# Mutating a nanobody against a PBS lyase

The target was a PBS lyase, or possibly one domain of it, from an unclassified Methanoculleus.

Target sequence: MFIAALDHDEAPYRWGAAEALGRMRDERAVEPLIKRLHDDDWRVRLKAAWSLGQIGDPRALPHLRRLMKDRSEAVADMAGEAVRGIQTRMLRKRKED

Starting nanobody, numbered sequentially along the chain: QVQLQESGGGSVQAGGSLTLSCAASGYTDGLFAMGWFRQAPGKENEGVAAISIYTGKTTYADSVKGRFTISRDNAKDTVYLRMNSLKPEDTAIYYCASLMLARLSREFFHYWGQGTQVTVSS

Co-folded model of the target and the binder:
Amino acid sequence: MFIAALDHDEAPYRWGAAEALGRMRDERAVEPLIKRLHDDDWRVRLKAAWSLGQIGDPRALPHLRRLMKDRSEAVADMAGEAVRGIQTRMLRKRKED
Amino acid sequence: QVQLQESGGGSVQAGGSLTLSCAASGYTDGLFAMGWFRQAPGKENEGVAAISIYTGKTTYADSVKGRFTISRDNAKDTVYLRMNSLKPEDTAIYYCASLMLARLSREFFHYWGQGTQVTVSS
């Protein structure tokens, strides 16, 4: 199961699992992916941020905003994109109601 | 899953201009960035330009800075590459791509179209 692989010892398995969960847009993955935003490996952090943006659950917003200060410029940029993407979808949903 | 459709390729004389278009369809809510890469005969793929859908940040290859402009039509899920001051070395197949991030490194590429030919005559 991809959620269990988020805790794998090897980073490539962790970032592969993070990406797969984002492609599935599985809302059960939100909290596990939020934990991966603190991963030692920058690719794991990047994929987790991307995947949270794909899932679109507002629970991720406070965590992604903190990630915008990440030491990796790519991770910080990805966090910003994910925040804007989630916010935009939230605004669009309100207009459609 | 997103589908990308390029258009606007063709032949021009050196110094001329062309504008390429890429229309995205399907599930576009997850589309964070779009960009262009090109493949010239006998050369490796080169990232050309990329734009963030949500933040608007742009990135350009050094070889095209000042000549090419990437832009986006928010209402149509369409990205444009305006190519001015074209040179024979710009001759290539140009591919539209979706990206995780508006960066030209191949590791951020997700999906890509079938390509459109641009030919620049001297």

All structures and changes in binding described here were computed, and none was measured.

## 1. Y54H + F108L

The nanobody's Tyr54, in CDR2, lay against the target's Arg84, Gly85 and Thr88, with a backbone hydrogen bond to Arg84. Phe108, in CDR3, touched the target's Leu46.

This candidate was predicted to bind much more weakly than the starting sequence. It could not be placed reliably on the target. Both mutations reduced aromatic surface, but their effects could not be separated.

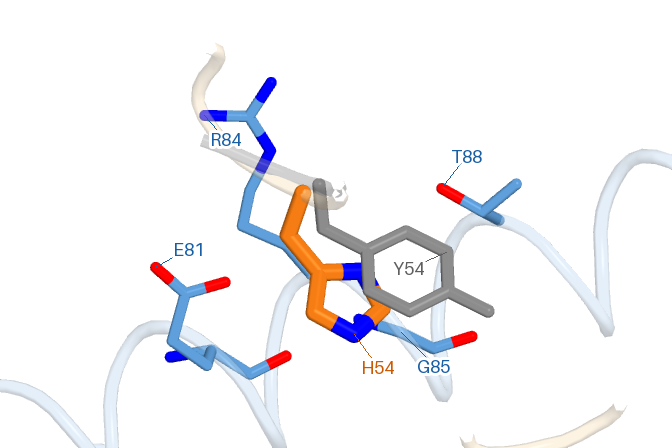
Y54H, overlaid on the parent's pose, is shown near Arg84, Gly85 and Thr88, with the old side chain gray, the new one orange and target residues blue. Throughout, dashed lines are the polar contacts of just the one model drawn; the text goes by what most predictions agree on, which may be fewer bonds.

## 2. F32H

Phe32, in CDR1, sat among the target's Trp50, Gly53, Met78, Glu81 and Ala82.

The calculation disfavored histidine here, and no dependable binding mode emerged. Its smaller, polar ring probably matched this largely nonpolar site less well.

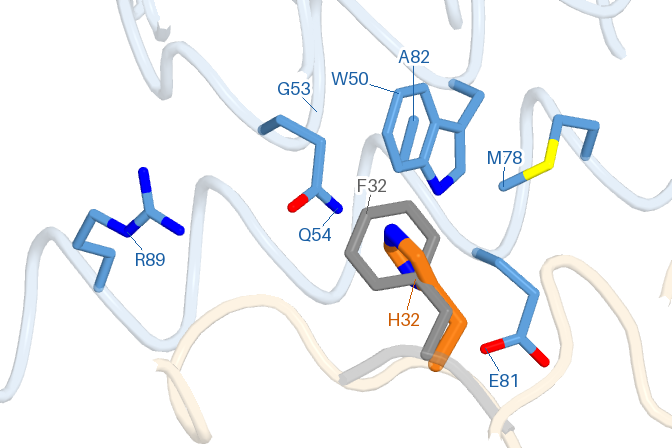
F32H is shown with the target's Trp50, Met78, Glu81 and Ala82.

## 3. G30I + L101V

Gly30, in CDR1, made a backbone hydrogen bond to the target's Gln54. Leu101, in CDR3, rested on the target's Ala74, Asp77 and Met78.

The pair was strongly favored and became the parent sequence. Ile30 kept the hydrogen bond and added side-chain contact with Gln54, while Val101 held Asp77 and Met78 but gave up Ala74. CDR3 made new contacts too: Met100 reached the target's Leu46, Phe108 its Trp42, and Arg103 formed a salt bridge with its Glu73. The nanobody's Tyr27, Ser52 and Tyr111 lost hydrogen bonds. Added packing and a resettled CDR3 may have outweighed those losses, though neither mutation could be credited alone.

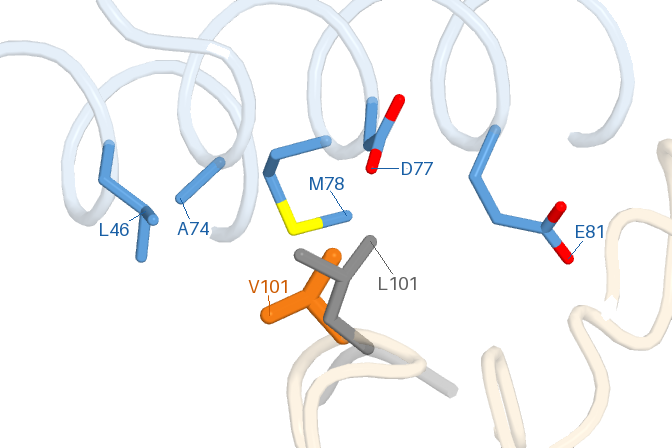
L101V is shown with the target's Ala74, Asp77 and Met78.

## 4. D29T + Y54S

Asp29, in CDR1, touched the target's Arg89 and formed a salt bridge with its Arg92. The nanobody's Tyr54 covered the target's Glu81, Arg84, Gly85 and Thr88, its backbone hydrogen bond now going to Glu81.

Predicted binding was far weaker than for the parent sequence, and the model found no convincing arrangement. Losing either the charge or the ring could have been responsible.

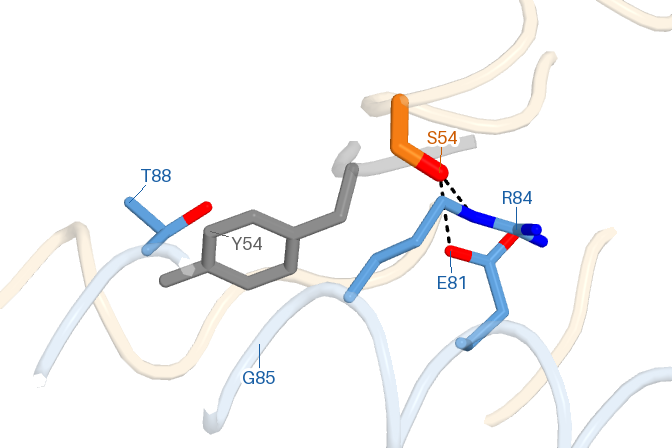
Y54S is shown with the target's Glu81, Arg84, Gly85 and Thr88.

## 5. F32W + Y54N

These mutations enlarged the nanobody's Phe32, which sat between the target's Trp50 and Met78, and shortened its Tyr54, which lay along the helix from Glu81 to Thr88.

The calculation strongly disfavored the combination. Trp32 made no lasting contact, and Asn54 only grazed Glu81. CDR1 shifted, with Asp29 trading the target's Arg92 for Arg23. Tryptophan may have been too bulky, but the missing tyrosine confounded that reading.

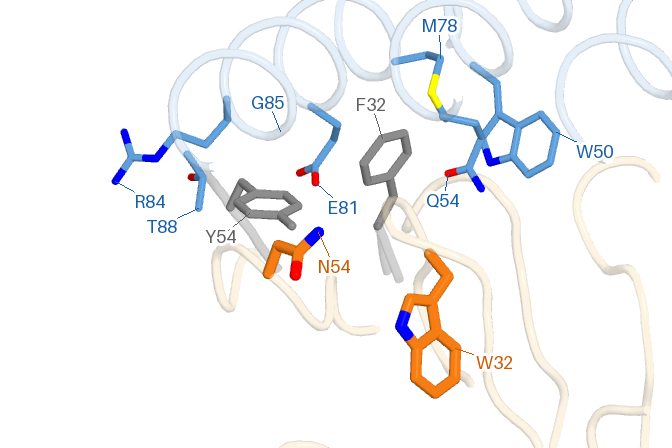
F32W and Y54N are shown with the target's Trp50, Met78, Glu81 and Arg84.

## 6. S52G

Ser52, in CDR2, had lost its original hydrogen bond to the target's Glu81 and now only brushed that residue.

With glycine, the nanobody was predicted to bind more tightly, and this became the parent sequence. Gly52 was just as marginal a contact, while Tyr54 lost its packing against Glu81 and His110 its hydrogen bond to the target's Arg23. The contacts did not explain the gain. Glycine may have let the loop settle more comfortably around Glu81.

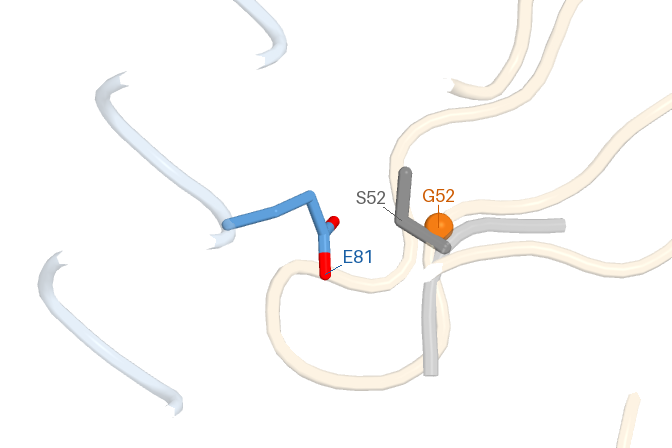
S52G is shown beside the target's Glu81.

## 7. F32A + F108M

The nanobody's Phe32 still filled the site beside the target's Trp50 and Met78, and its Phe108 now touched the target's Trp42, Leu46 and Ala74.

Replacing both rings was predicted to weaken binding greatly. Ala32 scarcely reached Trp50, Met78 and Glu81, whereas Met108 retained Trp42 and Leu46 and lost Ala74. The vacated space at position 32 was the more obvious suspect, although the pairing could not establish that.

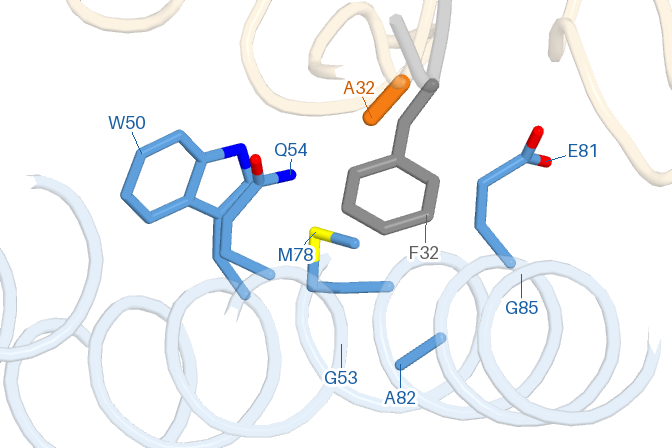
F32A is shown with the target's Trp50, Gly53, Met78 and Ala82.

## 8. R103Y

Arg103, in CDR3, formed salt bridges with the target's Glu73 and Asp77 and lay against its Ala74.

Tyrosine was heavily disfavored. It touched the same residues and hydrogen-bonded to Asp77, and the nanobody's His110 regained its bond to the target's Arg23. Contact was therefore preserved, which suggested that this acidic patch needed the positive charge itself.

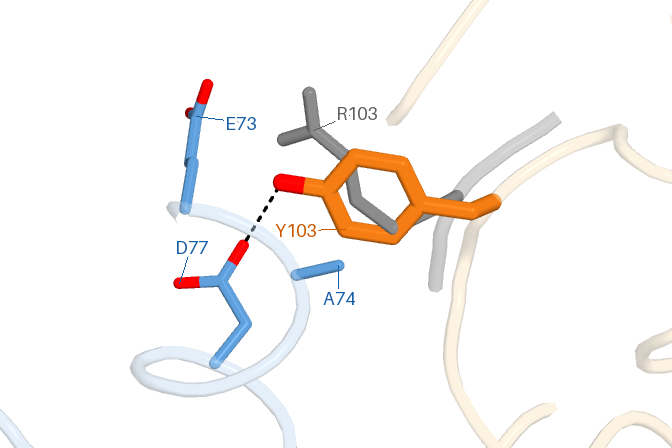
R103Y is shown with the target's Glu73, Ala74 and Asp77.

## 9. Y54L + E107D

The nanobody's Tyr54 lay over the target's Arg84, Gly85 and Thr88. Glu107, in CDR3, touched the target's Trp42 and formed a salt bridge with its Arg43.

This candidate was predicted to bind far more weakly, with no trustworthy pose. Leucine lacks a flat ring, and the shorter aspartate may have fallen short of Arg43. Either could have mattered.

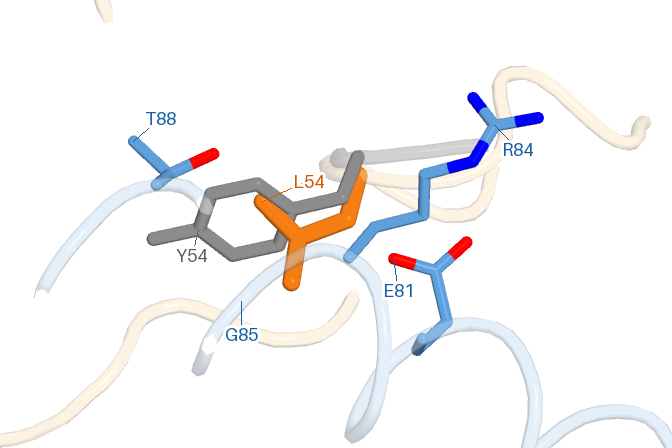
Y54L, overlaid on the parent's pose, is shown near the target's Arg84, Gly85 and Thr88.

## 10. M100P

Met100, in CDR3, stretched across the target's Glu19, Leu46, Lys47 and Trp50.

The calculation strongly disfavored proline. Only the Trp50 contact remained, and the nanobody's Phe32 lost touch with the target's Glu81. Proline probably lacked methionine's reach and may also have constrained the loop backbone.

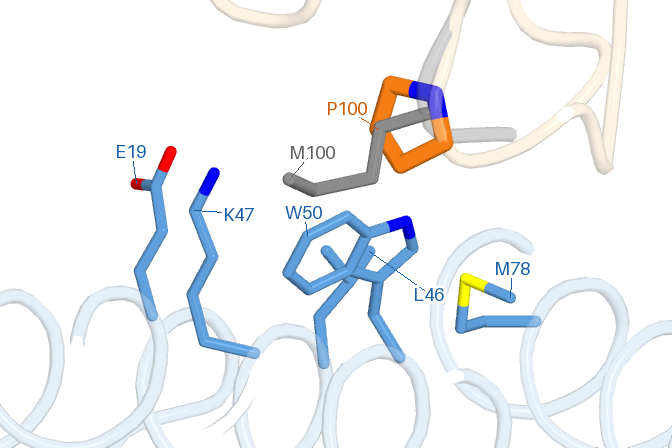
M100P is shown with the target's Glu19, Leu46, Lys47 and Trp50.

## 11. Y54S

Serine was now tried alone in place of the nanobody's Tyr54, which covered the target's Arg84, Gly85 and Thr88 and made a backbone hydrogen bond to Glu81.

Much weaker binding was predicted, and the placement became uncertain. Removing the ring was thus sufficient for a large penalty. Glycine leaves an open patch on a helix, and a broad aromatic side chain plausibly suited the one at Gly85.

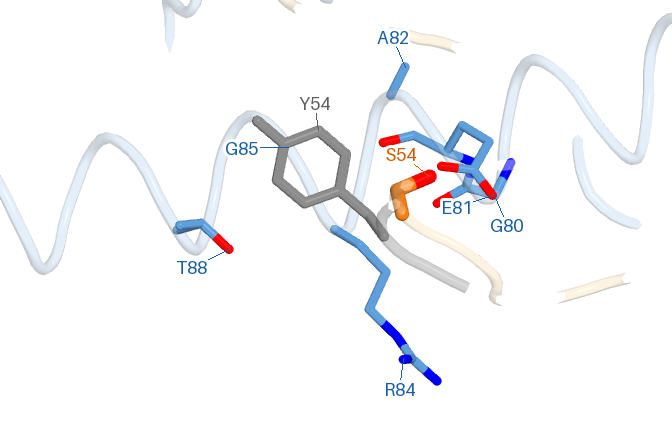
Y54S, overlaid on the parent's pose, is shown near the target's Glu81, Arg84, Gly85 and Thr88.

## 12. D29Q + G52P

In this parent sequence, Asp29 formed a salt bridge with the target's Arg23 and touched its Trp50. The nanobody's Gly52 just skimmed the target's Glu81.

Together the mutations were strongly disfavored. Gln29 found no stable partner, and Pro52 remained peripheral. The nanobody's Ile30, Lys57 and Arg103 lost packing against the target's Gln54, Asp77 and Ala74, respectively. The missing charge, a stiffer CDR2 or both may have loosened the fit.

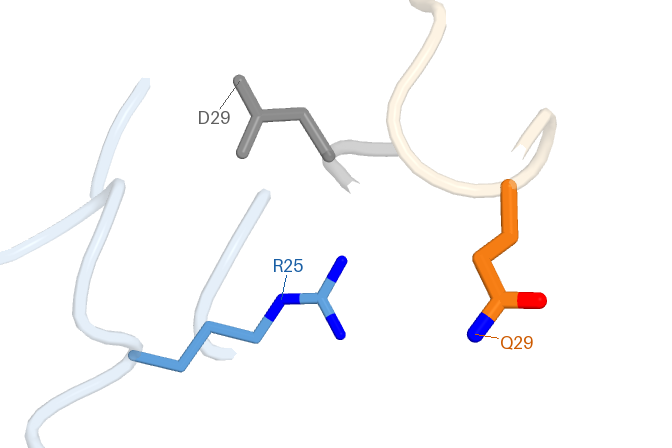
D29Q is shown near the target's Arg25, with the parent nanobody overlaid on the new pose.

## 13. F32I

Isoleucine replaced the nanobody's Phe32, whose ring touched the target's Trp50, Gly53, Met78, Glu81 and Ala82.

The candidate was predicted to bind much more weakly. Ile32 missed Gly53 and Ala82, and nearby Ile30 came away from the target's Gln54. Hydrophobicity alone seemed insufficient without the ring's length and flatness.

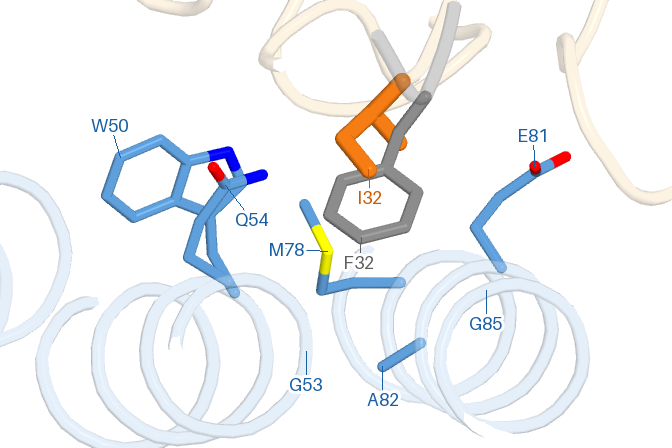
F32I is shown with the target's Trp50, Gly53, Gln54, Met78 and Ala82.

## 14. G52L + T55S

Both CDR2 positions faced the target's Glu81. Gly52 hardly met it, while Thr55 pressed against it and made both backbone and side-chain hydrogen bonds.

This pair fell far behind the parent sequence in predicted binding. Leu52 gained contact with the target's Asp77 and Glu81, but Ser55 kept only the backbone bond, and the nanobody's Val101 slipped from Asp77 and Met78 to Ala74. Leucine may have crowded the interface while serine loosened the hold on Glu81.

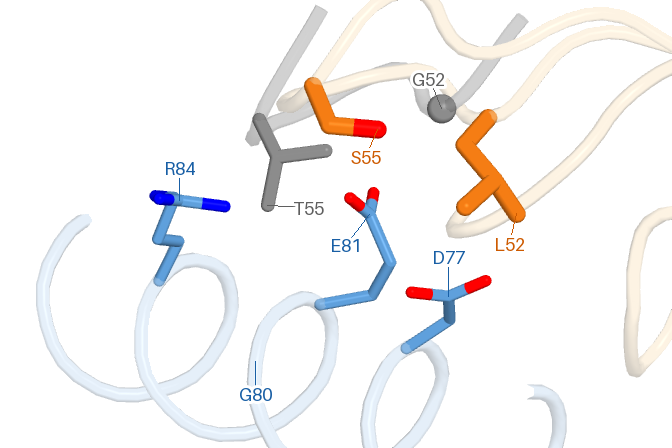
G52L and T55S are shown with the target's Asp77, Gly80, Glu81 and Arg84.

## 15. T55K

Lysine replaced the nanobody's Thr55, which held the target's Glu81 through hydrogen bonds and close packing.

The calculation strongly disfavored it and gave no credible pose. A positive charge beside glutamate might seem attractive, but the site probably depended on threonine's compact shape and well-placed hydroxyl.

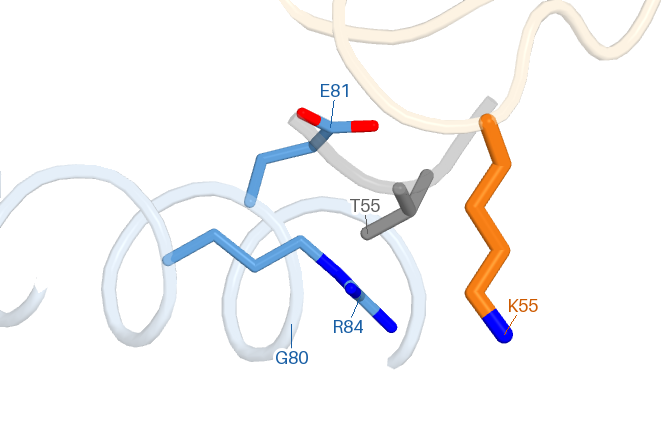
T55K is shown with the target's Gly80, Glu81 and Arg84.

## 16. F32N

Asparagine took the place of the nanobody's Phe32, in the site lined by the target's Trp50, Gly53, Met78, Glu81 and Ala82.

It was predicted to bind more weakly. Asn32 touched only Trp50, and the nanobody's Ile30 lost its packing against the target's Gln54. The site was probably underfilled, though the contacts did not explain why asparagine cost less than isoleucine.

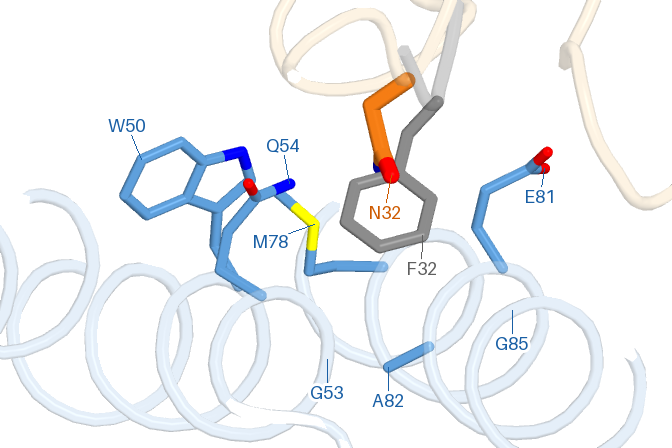
F32N is shown with the target's Trp50, Gln54, Met78 and Glu81.

## 17. I53R

Ile53, in CDR2, met the target only through a backbone hydrogen bond to Glu81.

Arginine was disfavored. The backbone bond survived, no salt bridge formed, and the nanobody's His110 regained its hydrogen bond to the target's Arg23. These contacts offered no explanation, but isoleucine may have helped support the loop.

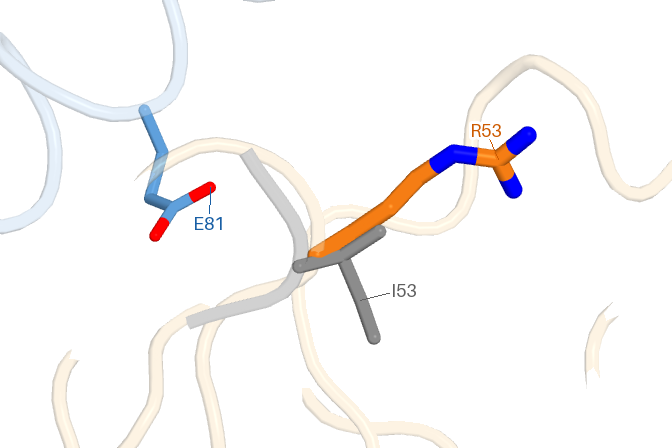
I53R is shown beside the target's Glu81.

## 18. F32V

Valine was substituted for the nanobody's Phe32, which spanned from the target's Trp50 and Gly53 to its Met78, Glu81 and Ala82.

Predicted binding dropped sharply. Val32 kept only Trp50 and Glu81, and a new salt bridge between the nanobody's Asp29 and the target's Arg25 did not compensate. Like isoleucine, valine seemed unable to reproduce the ring's shape.

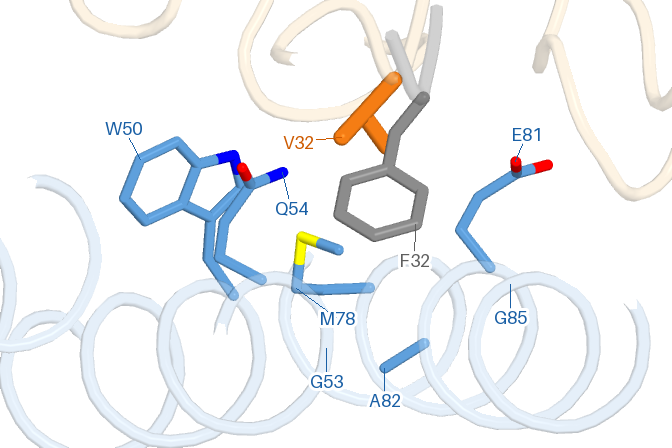
F32V is shown with the target's Trp50, Gly53, Met78, Glu81 and Ala82.

## 19. D29N

This mutation neutralized the nanobody's Asp29, which paired with the target's Arg23 and touched its Trp50.

The candidate was predicted to bind far more weakly, and no reliable complex was obtained. Because asparagine is nearly the same size as aspartate, the result pointed to a need for negative charge among the target's arginines.

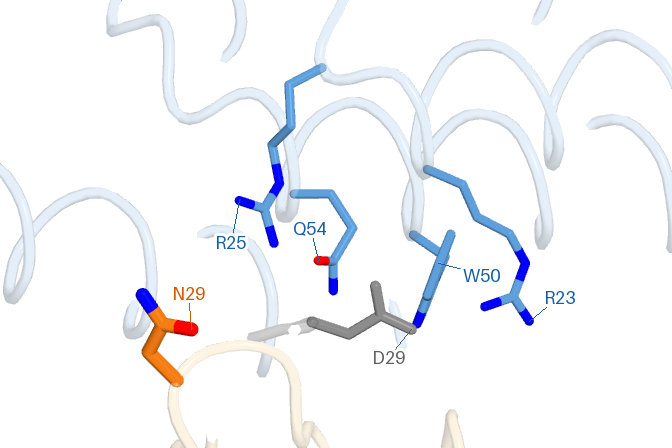
D29N, overlaid on the parent's pose, is shown near the target's Arg23, Arg25 and Trp50.

## What the predictions favored

The best design was candidate 6, carrying G30I + S52G + L101V. It was predicted to bind much more tightly than the starting nanobody, with a confidently modelled interface.

Final sequence: QVQLQESGGGSVQAGGSLTLSCAASGYTDILFAMGWFRQAPGKENEGVAAIGIYTGKTTYADSVKGRFTISRDNAKDTVYLRMNSLKPEDTAIYYCASLMVARLSREFFHYWGQGTQVTVSS

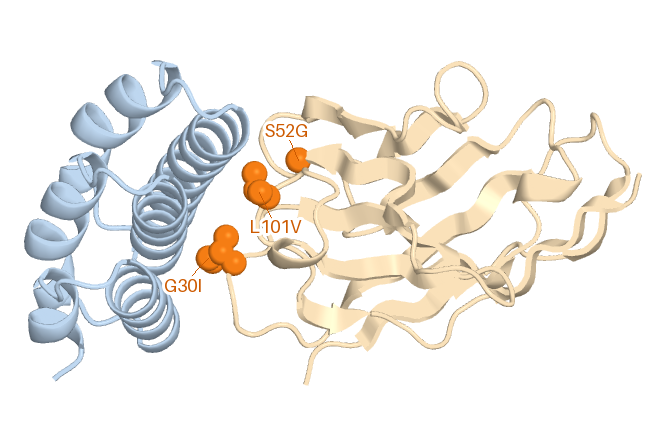
The final complex is shown with the target pale blue, the nanobody pale orange and the side chains that differ from the start as orange spheres.

Against this largely helical surface, the predictions favored shape-matched packing: the nanobody's Phe32 between the target's Trp50 and Met78, Tyr54 over its Gly85, and a long, flexible Met100 reaching its Leu46 and Lys47. Ile30 and Val101 were favored as a pair. Phe108 and Glu107 covered the target's Trp42 region, but neither was tested alone.

The calculation also favored complementary charges, with the nanobody's Asp29 facing the target's Arg23 and its Arg103 facing Glu73 and Asp77. Around the target's Glu81, it preferred glycine at nanobody position 52, isoleucine at 53 and threonine at 55, with the loop supplying backbone hydrogen bonds.

The changes to avoid, on these predictions, were replacing the ring at nanobody position 32 or 54, neutralizing 29 or 103, putting proline at 100, and introducing long basic side chains at 53 or 55.